The starting design is a 75-residue minibinder that lays one strand and one helix against a DUF2690 domain-containing protein from Micromonosporaceae. Every complex described here is a computed model, and every binding outcome is a prediction, not a measurement.

Target sequence: MLTTSVVVSAPAQAATGSTGESIEAARVIAAGDGVMIDEATLLNSGCGAKCDGKDPASFRIYYEQLPHNYYTCAEDAWTVDTGSYPTVATVELRYSPRCRTAWARSYSGNATYKVDSRYLSGAHRVTMVEDTHVWNWTAMVDDANLQARACIWPSGPYTWTCTKWY

Starting binder: RELTDDDLAALQRRADRIFGEEYVFAPESARVTDGDTVVFTLYSRRDGARRYATVRYDDLTAPSARFVLYSDDRQ

Structure prediction before any mutation:
Amino acid sequence: MLTTSVVVSAPAQAATGSTGESIEAARVIAAGDGVMIDEATLLNSGCGAKCDGKDPASFRIYYEQLPHNYYTCAEDAWTVDTGSYPTVATVELRYSPRCRTAWARSYSGNATYKVDSRYLSGAHRVTMVEDTHVWNWTAMVDDANLQARACIWPSGPYTWTCTKWY
Amino acid sequence: RELTDDDLAALQRRADRIFGEEYVFAPESARVTDGDTVVFTLYSRRDGARRYATVRYDDLTAPSARFVLYSDDRQ
Repeated sequence: MLTTSVVVSAPAQAATGSTGESIEAARVIAAGDGVMIDEATLLNSGCGAKCDGKDPASFRIYYEQLPHNYYTCAEDAWTVDTGSYPTVATVELRYSPRCRTAWARSYSGNATYKVDSRYLSGAHRVTMVEDTHVWNWTAMVDDANLQARACIWPSGPYTWTCTKWY
Repeated sequence: RELTDDDLAALQRRADRIFGEEYVFAPESARVTDGDTVVFTLYSRRDGARRYATVRYDDLTAPSARFVLYSDDRQ
């Protein structure tokens, strides 16, 4: 069985991932940070809960039948909706149709942002919070048959402002 | 490892800022698990629902921190 490789440490990065967000972050993620998935599972259901908490720019999804081939979720991501306080802060809900995952991206300073995941019933599932300027996006959450939104809070007298659920 | 008083103060400051509008932080719930993950409890102000949250121990005093918030009724 050849499913495991040597894990290499990942240093902190200020920006950038693979083709969609940045290539630099993908290079600093530890070797072995990835998952093997068959192509049918990816195309039909996304990566599922295996992608919860993973970096959309660098977490590699390898094809079982073609183990040198991989995708990252940022490669096909698009911005579904934005939330903003005009002139103060903006957050994007990013979604990968191939992975069926979502995350929050923000380039606003002095702000905290998050991606919320909920079940179709409306019940909370998981939230990833980024309280920093080191990364410009949260980890991703599964969004297959689920809903996600992105929110930002620029501190002080403000409250959370959010995108629509998608 | 054990959380020191300074660790708890750092967690309290960040949790209040990040979660305080929506949740009540339960400081006695905080503990380190799996070596370096801090786990703690929040209660929704809206409906009382319990949530648990995590942050890396080293993030408590770092300029950046990443929190994860889980439902109590986990998948």

The binder's fifth strand pairs with a target strand, with A65, F67 and L69 making backbone hydrogen bonds to target D131, V129 and T127. Between them, binder R66 forms a salt bridge with target E130. From the binder's first helix, R14 and R17 both reach target D131, F19 rests on target V129, and E22 pairs with target K114. Each variant is built on the best design so far, the parent, and compared with it.

The first variant, R17→M/A65→E/F67→D, ranks far worse. It yields no reliable pose, so its new contacts are unknown. In the parent, R17 pairs with target D131, while A65 and F67 sit in the paired strand. Removing a positive charge and adding two acids near target E130 and D131 could cause repulsion, but the three effects cannot be separated.

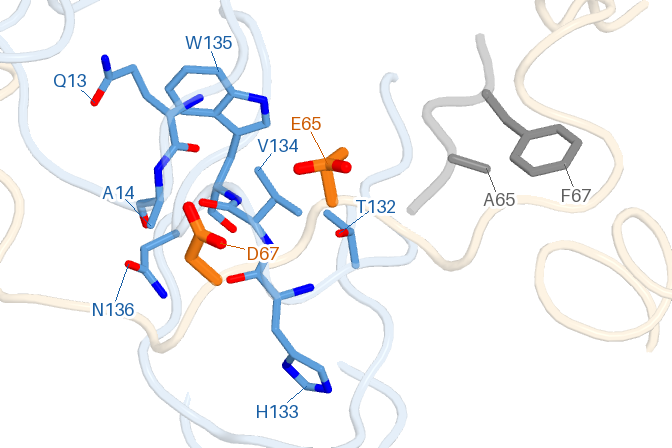
A65→E and F67→D laid onto the parent's pose, with old side chains gray, new ones orange, and target residues, including T132, H133 and V134, blue. Here and below, any dashes link polar atoms that lie close in one sampled model; the text follows the consensus of the predictions, so the two can differ.

R66→E also ranks far lower. The parent's arginine pairs with target E130, and a glutamate here would set two negative charges face to face. That may be why the variant has no dependable placement on the target.

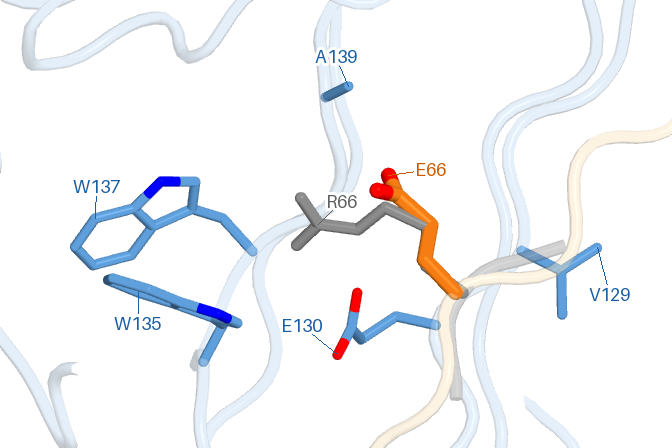
R66→E laid onto the parent's pose, near target E130, W135 and W137.

At the same position, R66→I ranks worse than the parent. Isoleucine only grazes target V129 and E130, and new contacts elsewhere, including a backbone bond from binder S71 to target R125, do not make up the difference. The order of arginine, isoleucine and glutamate suggests that charge matters opposite E130: positive is favored, neutral costs something, and negative costs most.

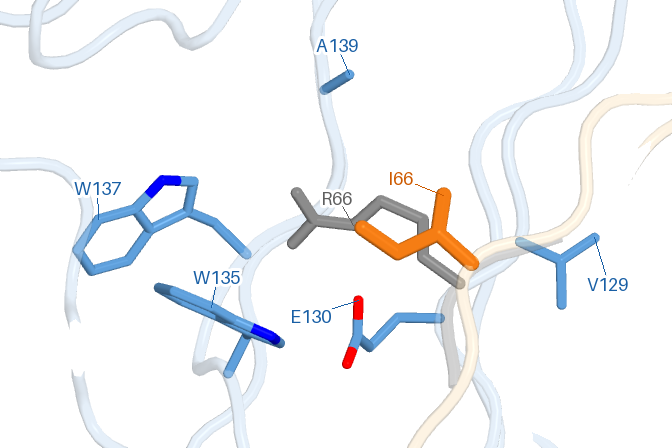
R66→I beside target V129, E130 and W137.

A10→V ranks better and becomes the parent. Neither side chain at this first-helix position keeps a contact with the target. Elsewhere, binder I18, F67 and L69 gain packing against target V129, D131 and H124, respectively. The bulkier valine may adjust how the helix sits, which would be an indirect benefit.

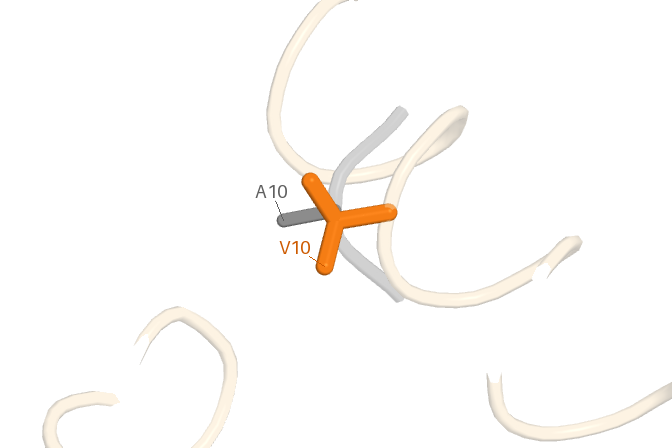
A10→V, with no target residue close enough to draw.

With S64→R, the ranking stays about the same. Serine, in the loop before the fifth strand, hydrogen-bonds to target T132 and touches V134, whereas arginine lies against target H133. This looks like an even trade, and the parent keeps its serine.

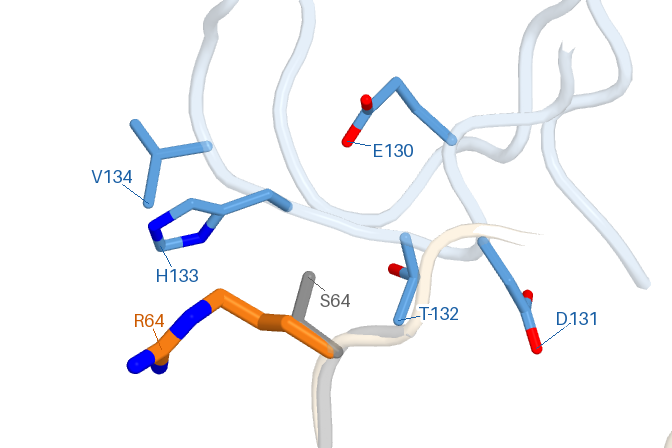
S64→R alongside target T132, H133 and V134.

Next door, P63→N ranks about level too, and is not kept. The proline's backbone bonds to target T132, while asparagine only brushes target D131 through H133. That hydrogen bond appears to be dispensable.

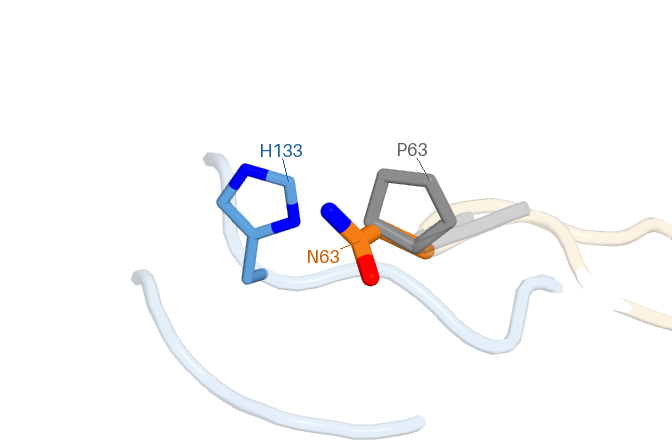
P63→N next to target H133.

E22→K ranks far worse. The salt bridge from the helix to target K114 disappears and the binder shifts, with the new lysine meeting target D143, Y95 and Y166 instead. Repulsion from K114 plausibly drives the move. Fresh contacts are little comfort when they come at the expense of the original fit.

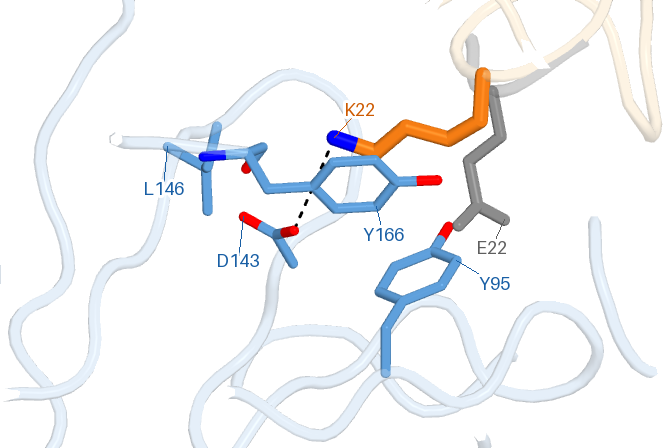
E22→K with the parent laid onto the new pose, near target Y95, D143 and Y166.

Trimming the helix with F19→A gives a variant that ranks lower. Phenylalanine covers target V129, which alanine no longer reaches, and binder I18, S64 and L69 each lose some packing as well. The large hydrophobic ring probably helps seat the helix against the target strand.

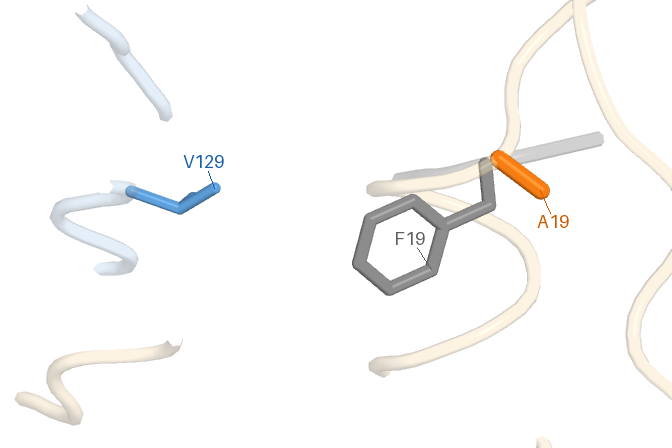
F19→A opposite target V129.

R14→F ranks far lower than the parent. Arginine supplies a salt bridge to target D131, and with phenylalanine no trustworthy pose emerges. An aromatic ring offers an aspartate neither a positive charge nor a good hydrogen-bond donor, a likely reason for the drop.

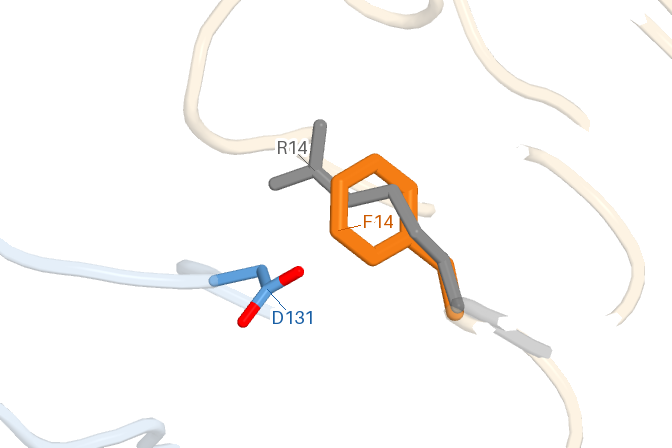
R14→F laid onto the parent's pose, beside target D131.

Near the binder's C-terminus, R74→P ranks higher and is carried forward with V10. Neither residue holds a lasting contact with the target, and binder S64 loses its packing on target V134, so the contacts do not explain the gain. Proline may help by making the tail less flexible.

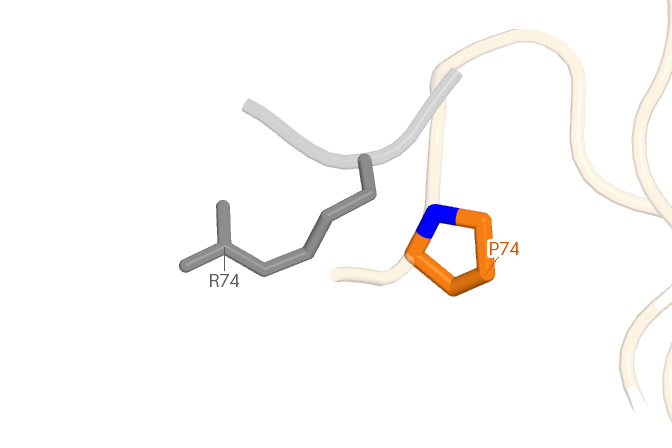
R74→P, with no target residue within drawing distance.

Tried on this new parent, S64→R again ranks about the same. Serine both touches and hydrogen-bonds to target T132, and arginine keeps only the packing. Binder S71 gains a backbone bond to target R125, perhaps offsetting the loss. The parent is unchanged.

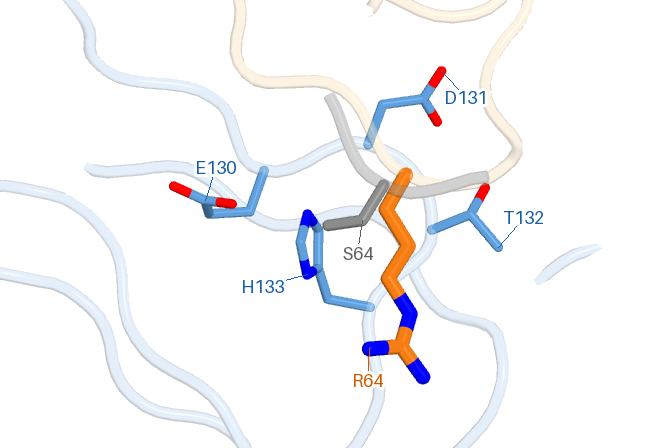
S64→R near target D131, T132 and H133.

R17→Q ranks worse. In the parent, this helix arginine hydrogen-bonds to target T112 and pairs with D131. Glutamine does neither, resting on target W153, and binder R14 also loses its bond to the backbone of target D131. A shorter, neutral side chain seems a poor stand-in beside this acid, even when it is polar.

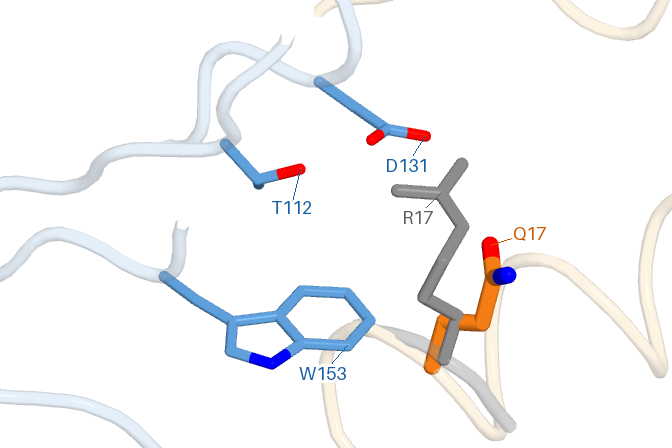
R17→Q among target T112, D131 and W153.

The triple substitution E22→Q/S64→P/F67→M ranks far worse, and its position on the target is uncertain. It removes the charge that pairs with target K114, the serine that bonds to target T132, and the ring that lies on target V129 and D131. Proline also restricts the backbone just before the paired strand. Any or all of these could be responsible.

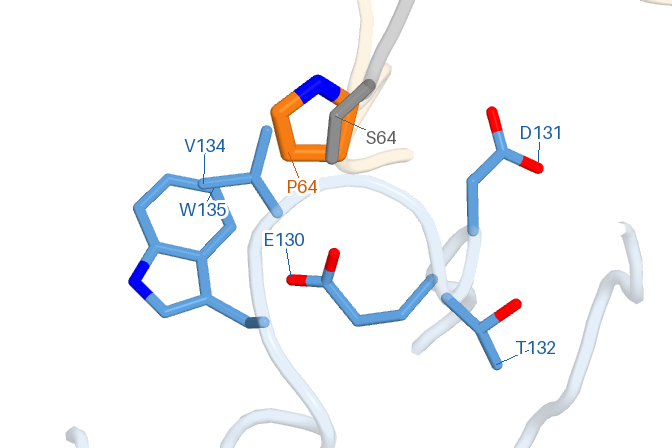
S64→P laid onto the parent's pose, near target D131, T132 and V134.

Another triple, R51→A/S64→R/D73→P, ranks better and becomes the parent. In the fourth strand, A51 gives up a glancing contact with target H124. R64 keeps the hydrogen bond to target T132 and spreads across H133 and V134, while P73 in the tail just reaches target Y119. Binder E22 adds a salt bridge to target R149, P74 settles on target Y119, and S71 swaps a bond to the backbone of target H124 for one to R125. Since S64→R alone changes little, the gain may come from the other two substitutions or from the combination.

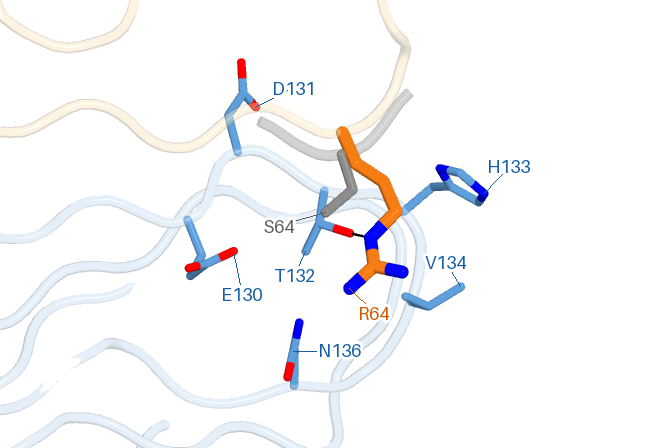
S64→R against target T132, H133 and V134.

S71→E ranks far lower and is dropped. At the end of the fifth strand, both residues keep the backbone bond to target R125, but serine hydrogen-bonds to target H124 where glutamate merely leans on it. The site may need a small polar group, though this one change in contacts hardly accounts for so large a fall.

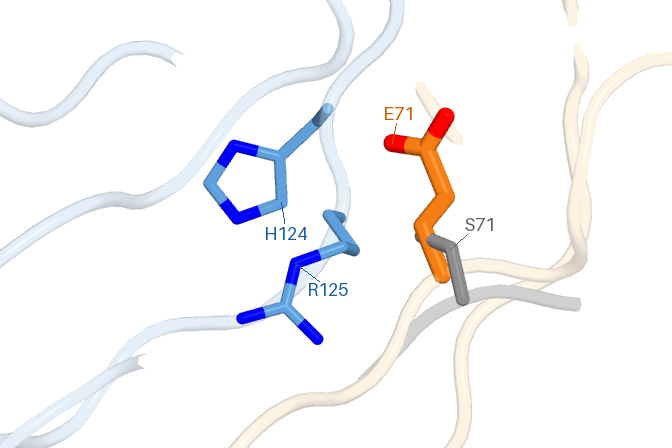
S71→E beside target H124 and R125.

The best design overall carries A10→V/R51→A/S64→R/D73→P/R74→P. It ranks far better than the start, and its interface is predicted with confidence.

Final binder: RELTDDDLAVLQRRADRIFGEEYVFAPESARVTDGDTVVFTLYSRRDGARAYATVRYDDLTAPRARFVLYSDPPQ

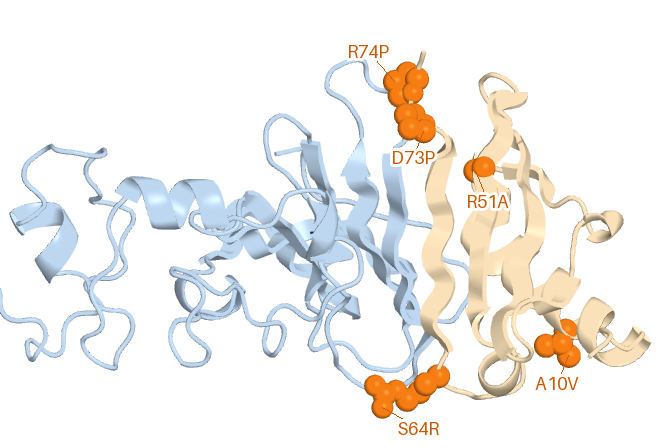
The whole final complex, with the target pale blue, the binder pale orange, and side chains that differ from the start as orange spheres.

For this target, the predictions favor a binder strand whose positions 65, 67, 69 and 71 pair through the backbone with target D131, V129, T127 and R125. In the best design, binder F67, V68, L69 and Y70 add nonpolar packing along that strand. A large hydrophobic residue at binder position 19 is preferred over target V129, and serine at 71 suits target H124.

Around this core, the predictions favor complementary charges: arginines at binder positions 14 and 17 near target D131, arginine at 66 opposite target E130, and glutamate at 22 by target K114 and R149. In the final model, binder R17 engages target T112 and W153, so its value may go beyond charge.

The edges allow more freedom. Binder position 63 tolerates asparagine and 64 accepts serine or arginine, while valine at 10 and proline at 74 improve the ranking, apparently indirectly. The changes to avoid are reversing or neutralizing the paired charges, shrinking the hydrophobic cover on target V129, and placing glutamate at binder position 71.